# Mutating a minibinder against HisH

The target is the imidazole glycerol phosphate synthase subunit HisH from Ferrimicrobium.

Target sequence: MDVAVLDYGIGNLGSLSNALSYLGHRAILVRDPSQLDGFERAILPGVGHFGACASRLREAGFESAIIQRVQAGQWLLGICVGMQLLFEGSDESGEPGLGILPGRVERMRPDVRLPEMQWNRLIIDEPRSMMFAAVPDDPWVYFVHSFAVRESVDAVAWEDYGTRYVAAVARGSLLGVQFHPEKSAHTGLNILASALTDEADSR

Starting binder sequence: GISDEDLDEQLAEAFENGDFSIEEQEILERIMRAPGPEAAEIILKILRAYASQNEDSADSNGFYQFLYLLYERLERSGSRRRRRR

Folding the sequences together gives this model.
Amino acid sequence: MDVAVLDYGIGNLGSLSNALSYLGHRAILVRDPSQLDGFERAILPGVGHFGACASRLREAGFESAIIQRVQAGQWLLGICVGMQLLFEGSDESGEPGLGILPGRVERMRPDVRLPEMQWNRLIIDEPRSMMFAAVPDDPWVYFVHSFAVRESVDAVAWEDYGTRYVAAVARGSLLGVQFHPEKSAHTGLNILASALTDEADSR
Amino acid sequence: GISDEDLDEQLAEAFENGDFSIEEQEILERIMRAPGPEAAEIILKILRAYASQNEDSADSNGFYQFLYLLYERLERSGSRRRRRR
Repeated sequence: MDVAVLDYGIGNLGSLSNALSYLGHRAILVRDPSQLDGFERAILPGVGHFGACASRLREAGFESAIIQRVQAGQWLLGICVGMQLLFEGSDESGEPGLGILPGRVERMRPDVRLPEMQWNRLIIDEPRSMMFAAVPDDPWVYFVHSFAVRESVDAVAWEDYGTRYVAAVARGSLLGVQFHPEKSAHTGLNILASALTDEADSR
Repeated sequence: GISDEDLDEQLAEAFENGDFSIEEQEILERIMRAPGPEAAEIILKILRAYASQNEDSADSNGFYQFLYLLYERLERSGSRRRRRR
């Protein structure tokens, strides 16, 4: 299917496009927010600095379109900083997030090496979100970040890195992952494939 | 020499902006889950094989550039090897 990938001038979207193509989908880079409503599946990517992502997302006109999409119950997946943008804000910047999910992104504890830059084990809550339906019992995915959510009422998976952090959130058709499924080998591809399906428990 | 912090920032940036094939991602997972000395040995074998086939372009490929930076990071940790108490 055609999957919208929001292009607001941040990062290299090649890996995500390649992952979608591998799965039999087609990434459509969407730079015009008015076109977003025409897609059943939309991915909000983000890498690097939270404030730069938030500022550029707003400058491109995506803020209201994303909020309206989520309020309408339409599917959205935030990846890495794209997940962080769903929250109220971040210690990384004074720029606010989209405020869709309650909570804030915090700088990770200083007693570990930052950024976290490793494959790490996902700790998946039971019952499993449908995005994890096809992953093995000990899934490992790639994390690269210095800021994370410590607690969320919407959390469905976690990682341990000095202490426990939220690795994934789900609320109806709204999904978010802190790791990069498009860069996490076959485990990441299985997560992305399952997230893109119209499965009942993701609602 | 760049600082450890600058090296980590370059690695994070290179991974986030790099386009690695699925096969390259599987290699990275194997390397990054291995103990440091074993990871460094695996990387060095890959870099040597690549350099011997592509002498003029050995450091221009994004995946091999990332491996070079990762090897340097691992070697900095290994060169400060401490005896276990």

Every structure and binding outcome here is computed, and none is measured.

## Step 1: Q25L

Gln25, in the binder's second helix, lies against target Lys183 and Ala185 and hydrogen-bonds to the backbone of Glu182 and Ala185. The Q25L variant is predicted to bind more strongly than the starting design. It becomes the reference, the best design so far, on which new mutations are made.

Leucine gives up the hydrogen bonds but stays against Lys183 and Ala185. A nonpolar side chain probably suits the lysine's hydrocarbon stem and the alanine's methyl group, and costs less to remove from water.

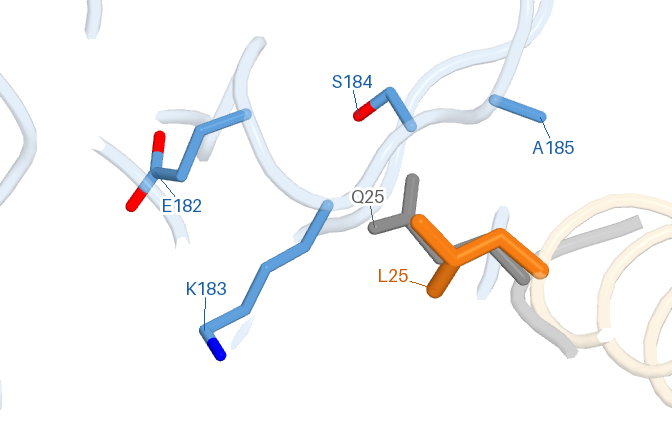
Q25L beside target Glu182, Lys183 and Ala185, with the old side chain gray, the new one orange and target residues blue. In every panel, a dashed line is a polar contact in that particular model; a bond that most other predictions lack is treated as absent in the text.

## Step 2: I22W

Ile22, in the same helix, touches target Ala185, His186 and Leu189. With I22W, the design is a far worse binder in the model, and the mutation is discarded.

Tryptophan keeps Leu189 but trades the other partners for target Ala19 and Tyr22, while binder Glu26 loses its hydrogen bond to His186. The large ring probably cannot fit where isoleucine sits.

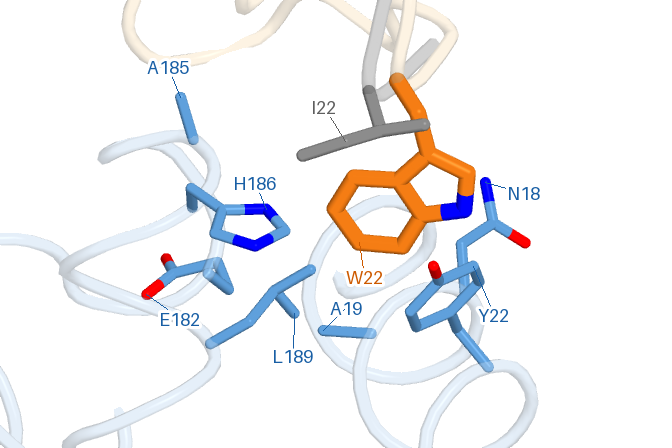
I22W among target Ala19, Tyr22, Ala185, His186 and Leu189.

## Step 3: E16Q

Glu16, in the binder's first helix, rests against target Val47 and hydrogen-bonds through its backbone to Lys183. E16Q appears neutral for predicted binding, so the reference stands.

Glutamine preserves both interactions, suggesting that the negative charge contributes little here.

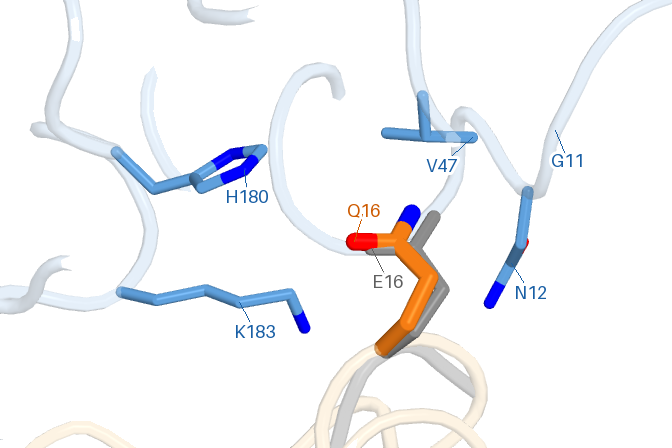
E16Q near target Asn12, Val47 and Lys183.

## Step 4: F15M and F66L

Phe15, in the binder's first helix, touches target Trp119, Tyr142 and Lys183, and its backbone hydrogen-bonds to Lys183. Phe66, in the fourth helix, has no lasting contact with the target. Together, F15M and F66L improve predicted affinity, and both enter the reference.

Met15 retains only Tyr142 and the backbone bond, Leu66 makes no steady contact, and binder Asp8 gains contact with target Met117. Flexible methionine may fit more easily, or leucine may adjust the binder's own packing; the gain cannot be assigned to either alone.

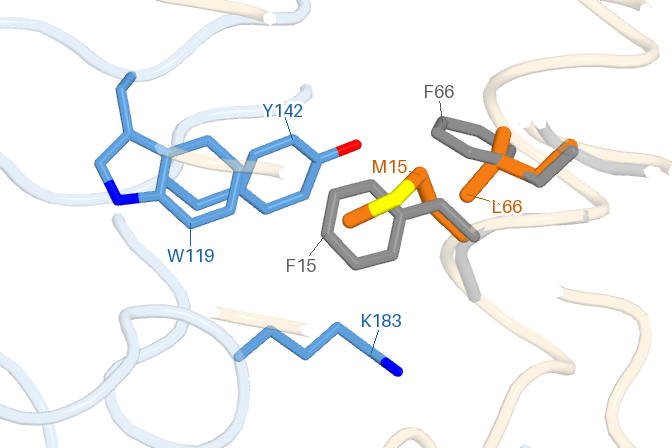
F15M and F66L, with target Trp119, Tyr142 and Lys183.

## Step 5: R33K

Arg33, in the binder's second helix, lies against target Trp119 and Trp140. The R33K variant is predicted to be a weaker binder than the reference and is set aside.

Lysine reaches both tryptophans and keeps the positive charge, although binder Ile22 loses contact with target Ala185. Arginine's flat guanidinium group may lie against aromatic rings better than lysine's compact amine does.

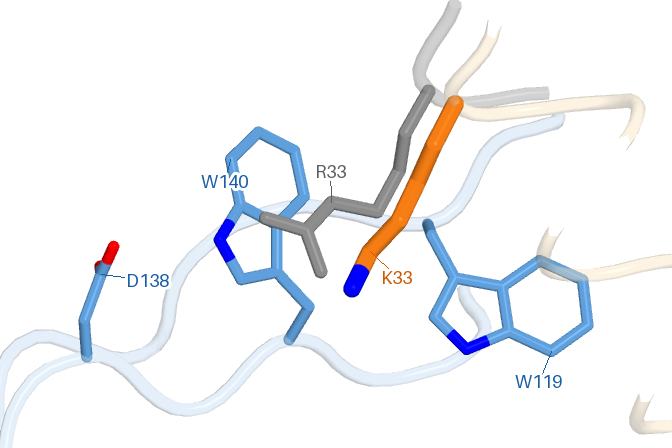
R33K beside target Trp119, Asp138 and Trp140.

## Step 6: D8Y and I22V

Asp8, in the binder's first helix, forms a salt bridge with target Arg113 and touches Met117. Binder Ile22 meets target Ala185, His186 and Leu189. With D8Y and I22V, the design is modelled to bind about as well as the reference, which is retained.

Tyr8 lies along target Arg113, Pro115 and Met117 and hydrogen-bonds to the Pro115 backbone, perhaps making up for the salt bridge. Val22 exchanges Ala185 for target Tyr22. Both mutations may be harmless, or their effects may cancel.

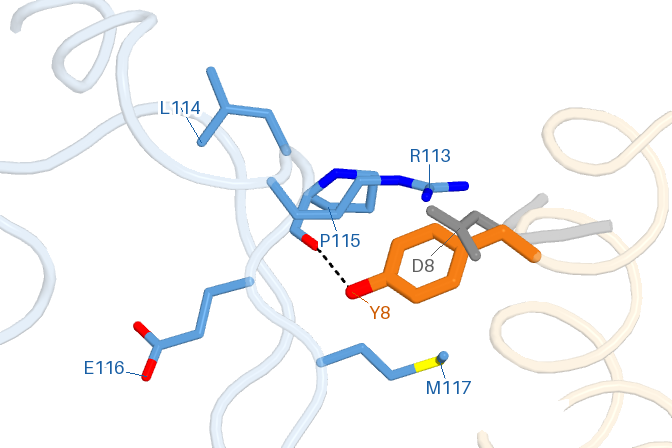
D8Y near target Arg113, Pro115 and Met117.

## Step 7: A12I and M32D

Ala12, in the binder's first helix, only grazes target Met117 and Val144, while Met32, in the second, leans on Trp119. The combination of A12I and M32D seems neutral in the prediction and is not kept.

Ile12 reaches target Pro115, Met117 and Val144. Asp32 touches target Gln118 and Trp119 and hydrogen-bonds to the latter's backbone, and binder Arg33 gains a salt bridge with target Asp138. Losses elsewhere, including the backbone bond from binder Glu16 to target Lys183, may offset these additions.

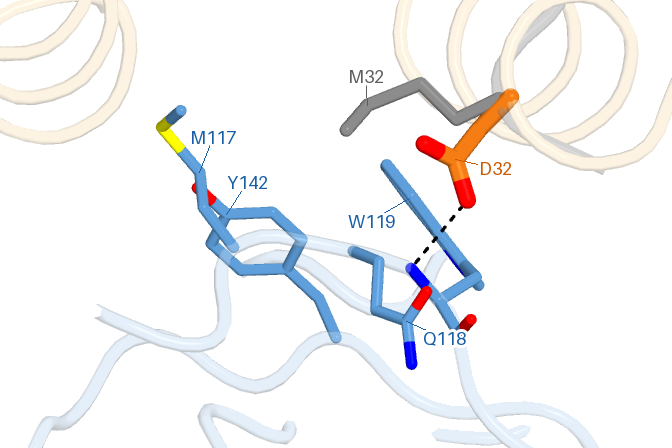
M32D beside target Met117, Gln118, Trp119 and Tyr142.

## Step 8: E16M and E29V

In the current reference, binder Glu16 touches target Val47 and forms backbone-mediated hydrogen bonds with Asn12 and Lys183. Glu29, in the binder's second helix, rests on target Trp119. Together, E16M and E29V sharply weaken predicted affinity and are discarded.

Met16 leaves Asn12 and Val47 for target Val144, His180 and Lys183. Val29 still meets Trp119, but binder Arg33 no longer does. Short, branched valine favors helices less than glutamate and may disturb this patch, though the pair alone cannot establish that.

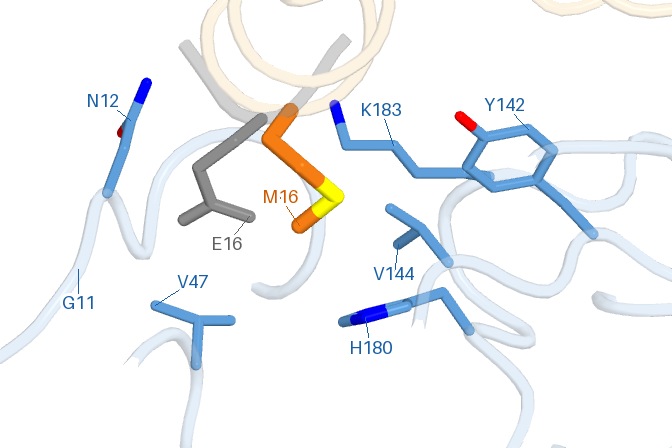
E16M among target Asn12, Val47, Val144, His180 and Lys183.

## Step 9: D19I

Asp19, in the loop between the binder's first two helices, hydrogen-bonds to target Asn12 and Ser15 and touches Gly14. The D19I variant is essentially no different in computed binding, and the reference stays.

Isoleucine loses the hydrogen bonds and settles against target Gly14 and Asn18. New packing may compensate, or the bonds may be worth little more than bonds to water.

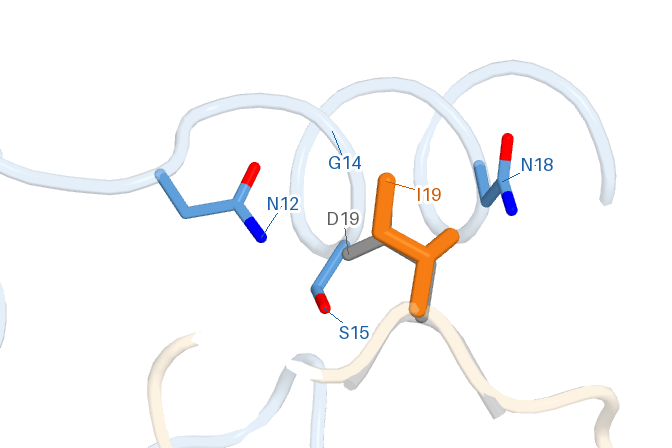
D19I near target Asn12, Gly14, Ser15 and Asn18.

## Step 10: G18F and E26H

Gly18, in the same binder loop, hydrogen-bonds through its backbone to target Ser15 and Lys183. Glu26, in the second helix, touches and hydrogen-bonds to target His186. With G18F and E26H, the design is predicted to be a much worse binder, so neither is kept.

His26 preserves the interactions with His186, but Phe18 loses the Ser15 bond, and binder Ile22 parts from target Ala185, His186 and Leu189. Glycine permits backbone angles that phenylalanine resists, so a distorted loop is plausible, although His26 may also contribute.

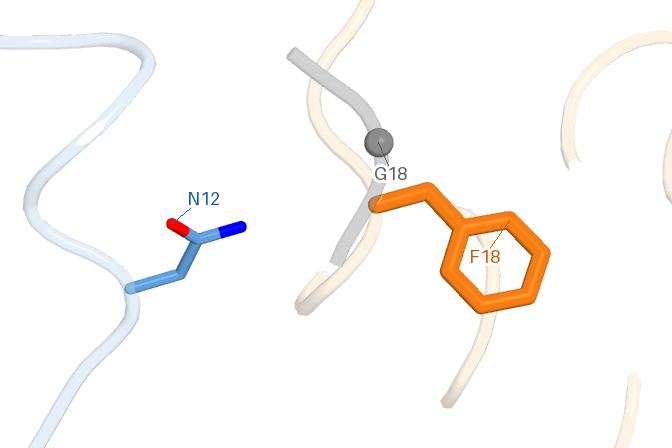
G18F near target Asn12.

## Step 11: M32D

Binder Met32, which leans on target Trp119, is now mutated by itself. M32D appears to make little difference to predicted binding and is not adopted.

Aspartate again touches target Gln118 and Trp119 and bonds to the Trp119 backbone. This polar interaction may substitute for methionine's nonpolar contact. The result also suggests that A12I has little net effect in step 7.

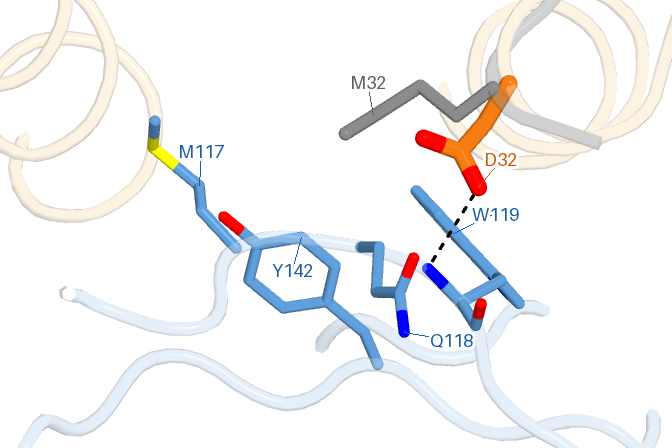
M32D on its own, beside target Gln118, Trp119 and Tyr142.

## Step 12: E16M

Binder Glu16, with its links to target Asn12, Val47 and Lys183, is likewise mutated alone. E16M leaves predicted affinity about as it is, and the reference is unchanged.

Methionine moves to target Val144 and keeps the backbone bond to Lys183, which needs no particular side chain. The large loss in step 8 therefore probably comes from E29V, alone or in combination with E16M.

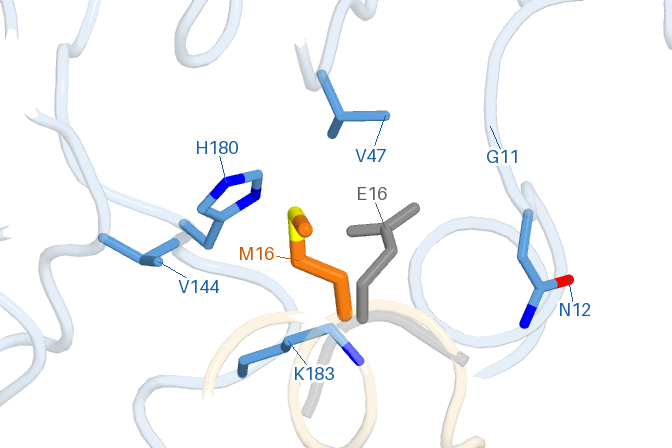
E16M on its own, near target Val47, Val144 and Lys183.

## Step 13: D19N and I22L

Binder Asp19 bonds to target Asn12 and Ser15, while binder Ile22 sits against target Ala185, His186 and Leu189. The variant carrying D19N and I22L is predicted to match the reference and does not replace it.

Asn19 reproduces aspartate's hydrogen bonds without the charge. Leu22 keeps isoleucine's partners and adds target Tyr22. Alongside the valine and tryptophan results, this suggests that position 22 accepts modest aliphatic side chains.

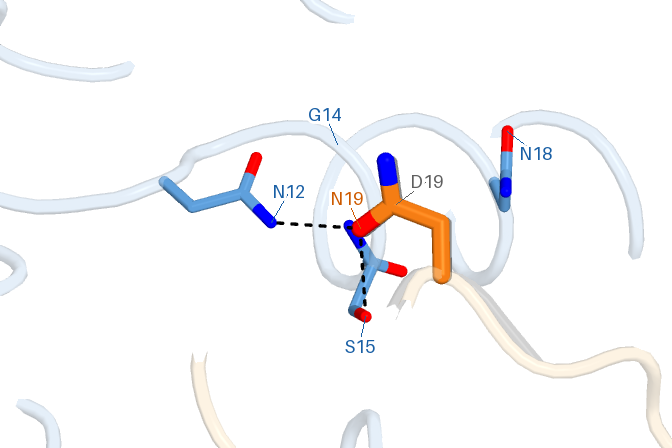
D19N beside target Asn12, Gly14 and Ser15.

## Step 14: P37E

Pro37, in the binder's third helix, makes no persistent contact with the target. With P37E, the design is about as good a binder in the model, and proline is retained.

Glutamate forms no steady contact either, which probably explains the lack of effect.

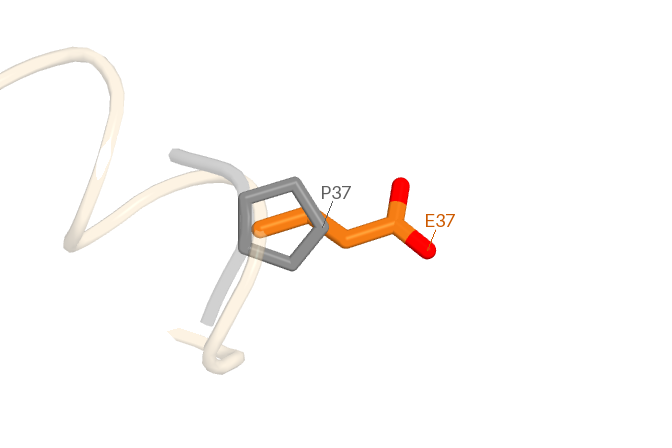
P37E, with no target residue close enough to be drawn.

## Step 15: E16Q and R33M

Binder Glu16 engages target Asn12, Val47 and Lys183, and binder Arg33 lies against target Trp119 and Trp140. Combining E16Q with R33M hurts predicted binding, so the pair is dropped.

Gln16 keeps the Lys183 bond but leaves Asn12 and Val47 for target Val144. Met33 still touches both tryptophans. Since E16Q is neutral on an earlier reference, R33M is the likelier cause. Like lysine, methionine lacks the guanidinium group that may suit these rings.

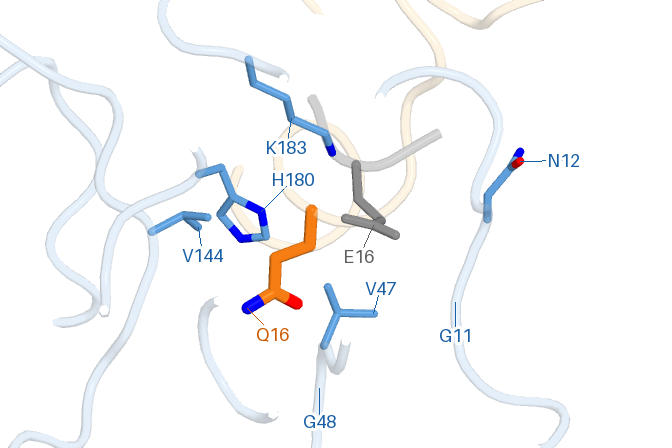
E16Q among target Asn12, Val47, Val144 and Lys183.

## Step 16: E5D

Glu5, early in the binder's first helix, has no stable partner on the target. E5D leaves computed affinity much the same and is not carried forward.

Aspartate keeps the charge and also lacks a steady contact, so the interface probably changes little.

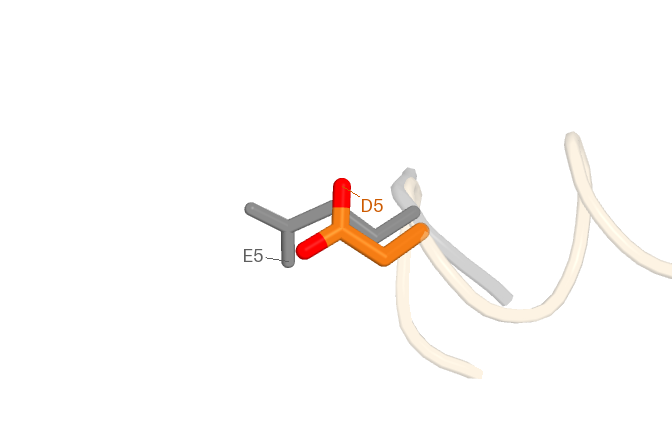
E5D, with no target residue near enough to be shown.

## Step 17: M15F and R73F

Binder Met15 touches target Tyr142 and bonds through its backbone to Lys183. Arg73, in the binder's fourth helix, sits near the like charge of target Arg113. The variant with M15F and R73F is predicted to bind far more weakly than the reference and is discarded.

Phe15 regains target Trp119 and Lys183, and Phe73 lies against Arg113, removing the apparent repulsion. These contacts do not explain the loss. Restoring phenylalanine may undo the gain of step 4, or Arg73 may support the binder's fold, but the two mutations are not separated.

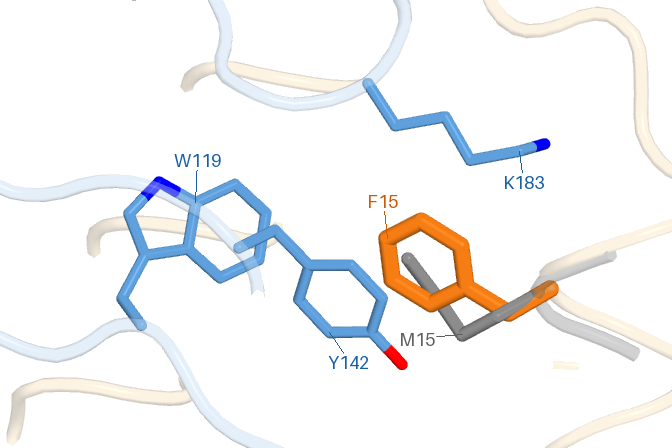
M15F beside target Trp119, Tyr142 and Lys183.

## What the predictions favor

The best design overall comes from step 4. It carries F15M, Q25L and F66L and is predicted to bind better than the starting design, with a confidently modelled interface.

Final binder sequence: GISDEDLDEQLAEAMENGDFSIEELEILERIMRAPGPEAAEIILKILRAYASQNEDSADSNGFYQLLYLLYERLERSGSRRRRRR

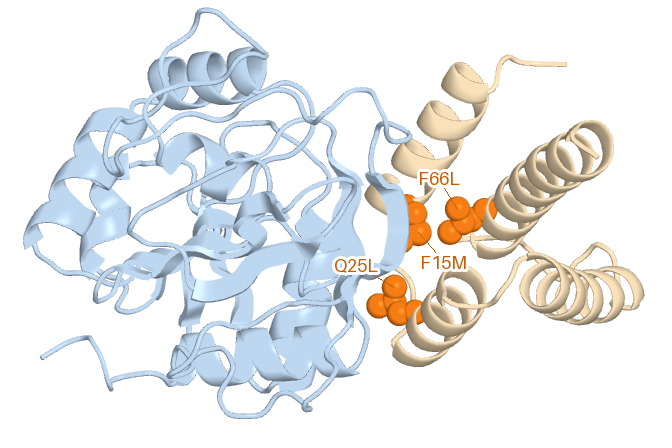
The final complex, with the target pale blue, the binder pale orange and side chains that differ from the start as orange spheres.

The predictions favor moderately sized nonpolar side chains on the target surface running from Lys183 to Leu189: leucine at binder position 25, and isoleucine, leucine or valine at 22. They also favor methionine at 15, against target Tyr142, with leucine at 66, though only as a pair.

At target Trp119 and Trp140, arginine is preferred at binder position 33, and glutamate is the safer choice at 29. Binder Gly18 and Glu26, which bond to target Ser15 and His186 respectively, are best preserved, since changing them together is costly. Binder positions 16, 19 and 32 accept both polar and nonpolar side chains, and the mutations tried at 5 and 37 make little difference.

The choices to avoid in the binder are tryptophan at 22, lysine and probably methionine at 33, probably valine at 29, and phenylalanine at 15 and 73 together. On this target, added contacts or relief of a charge clash do not by themselves improve predicted binding.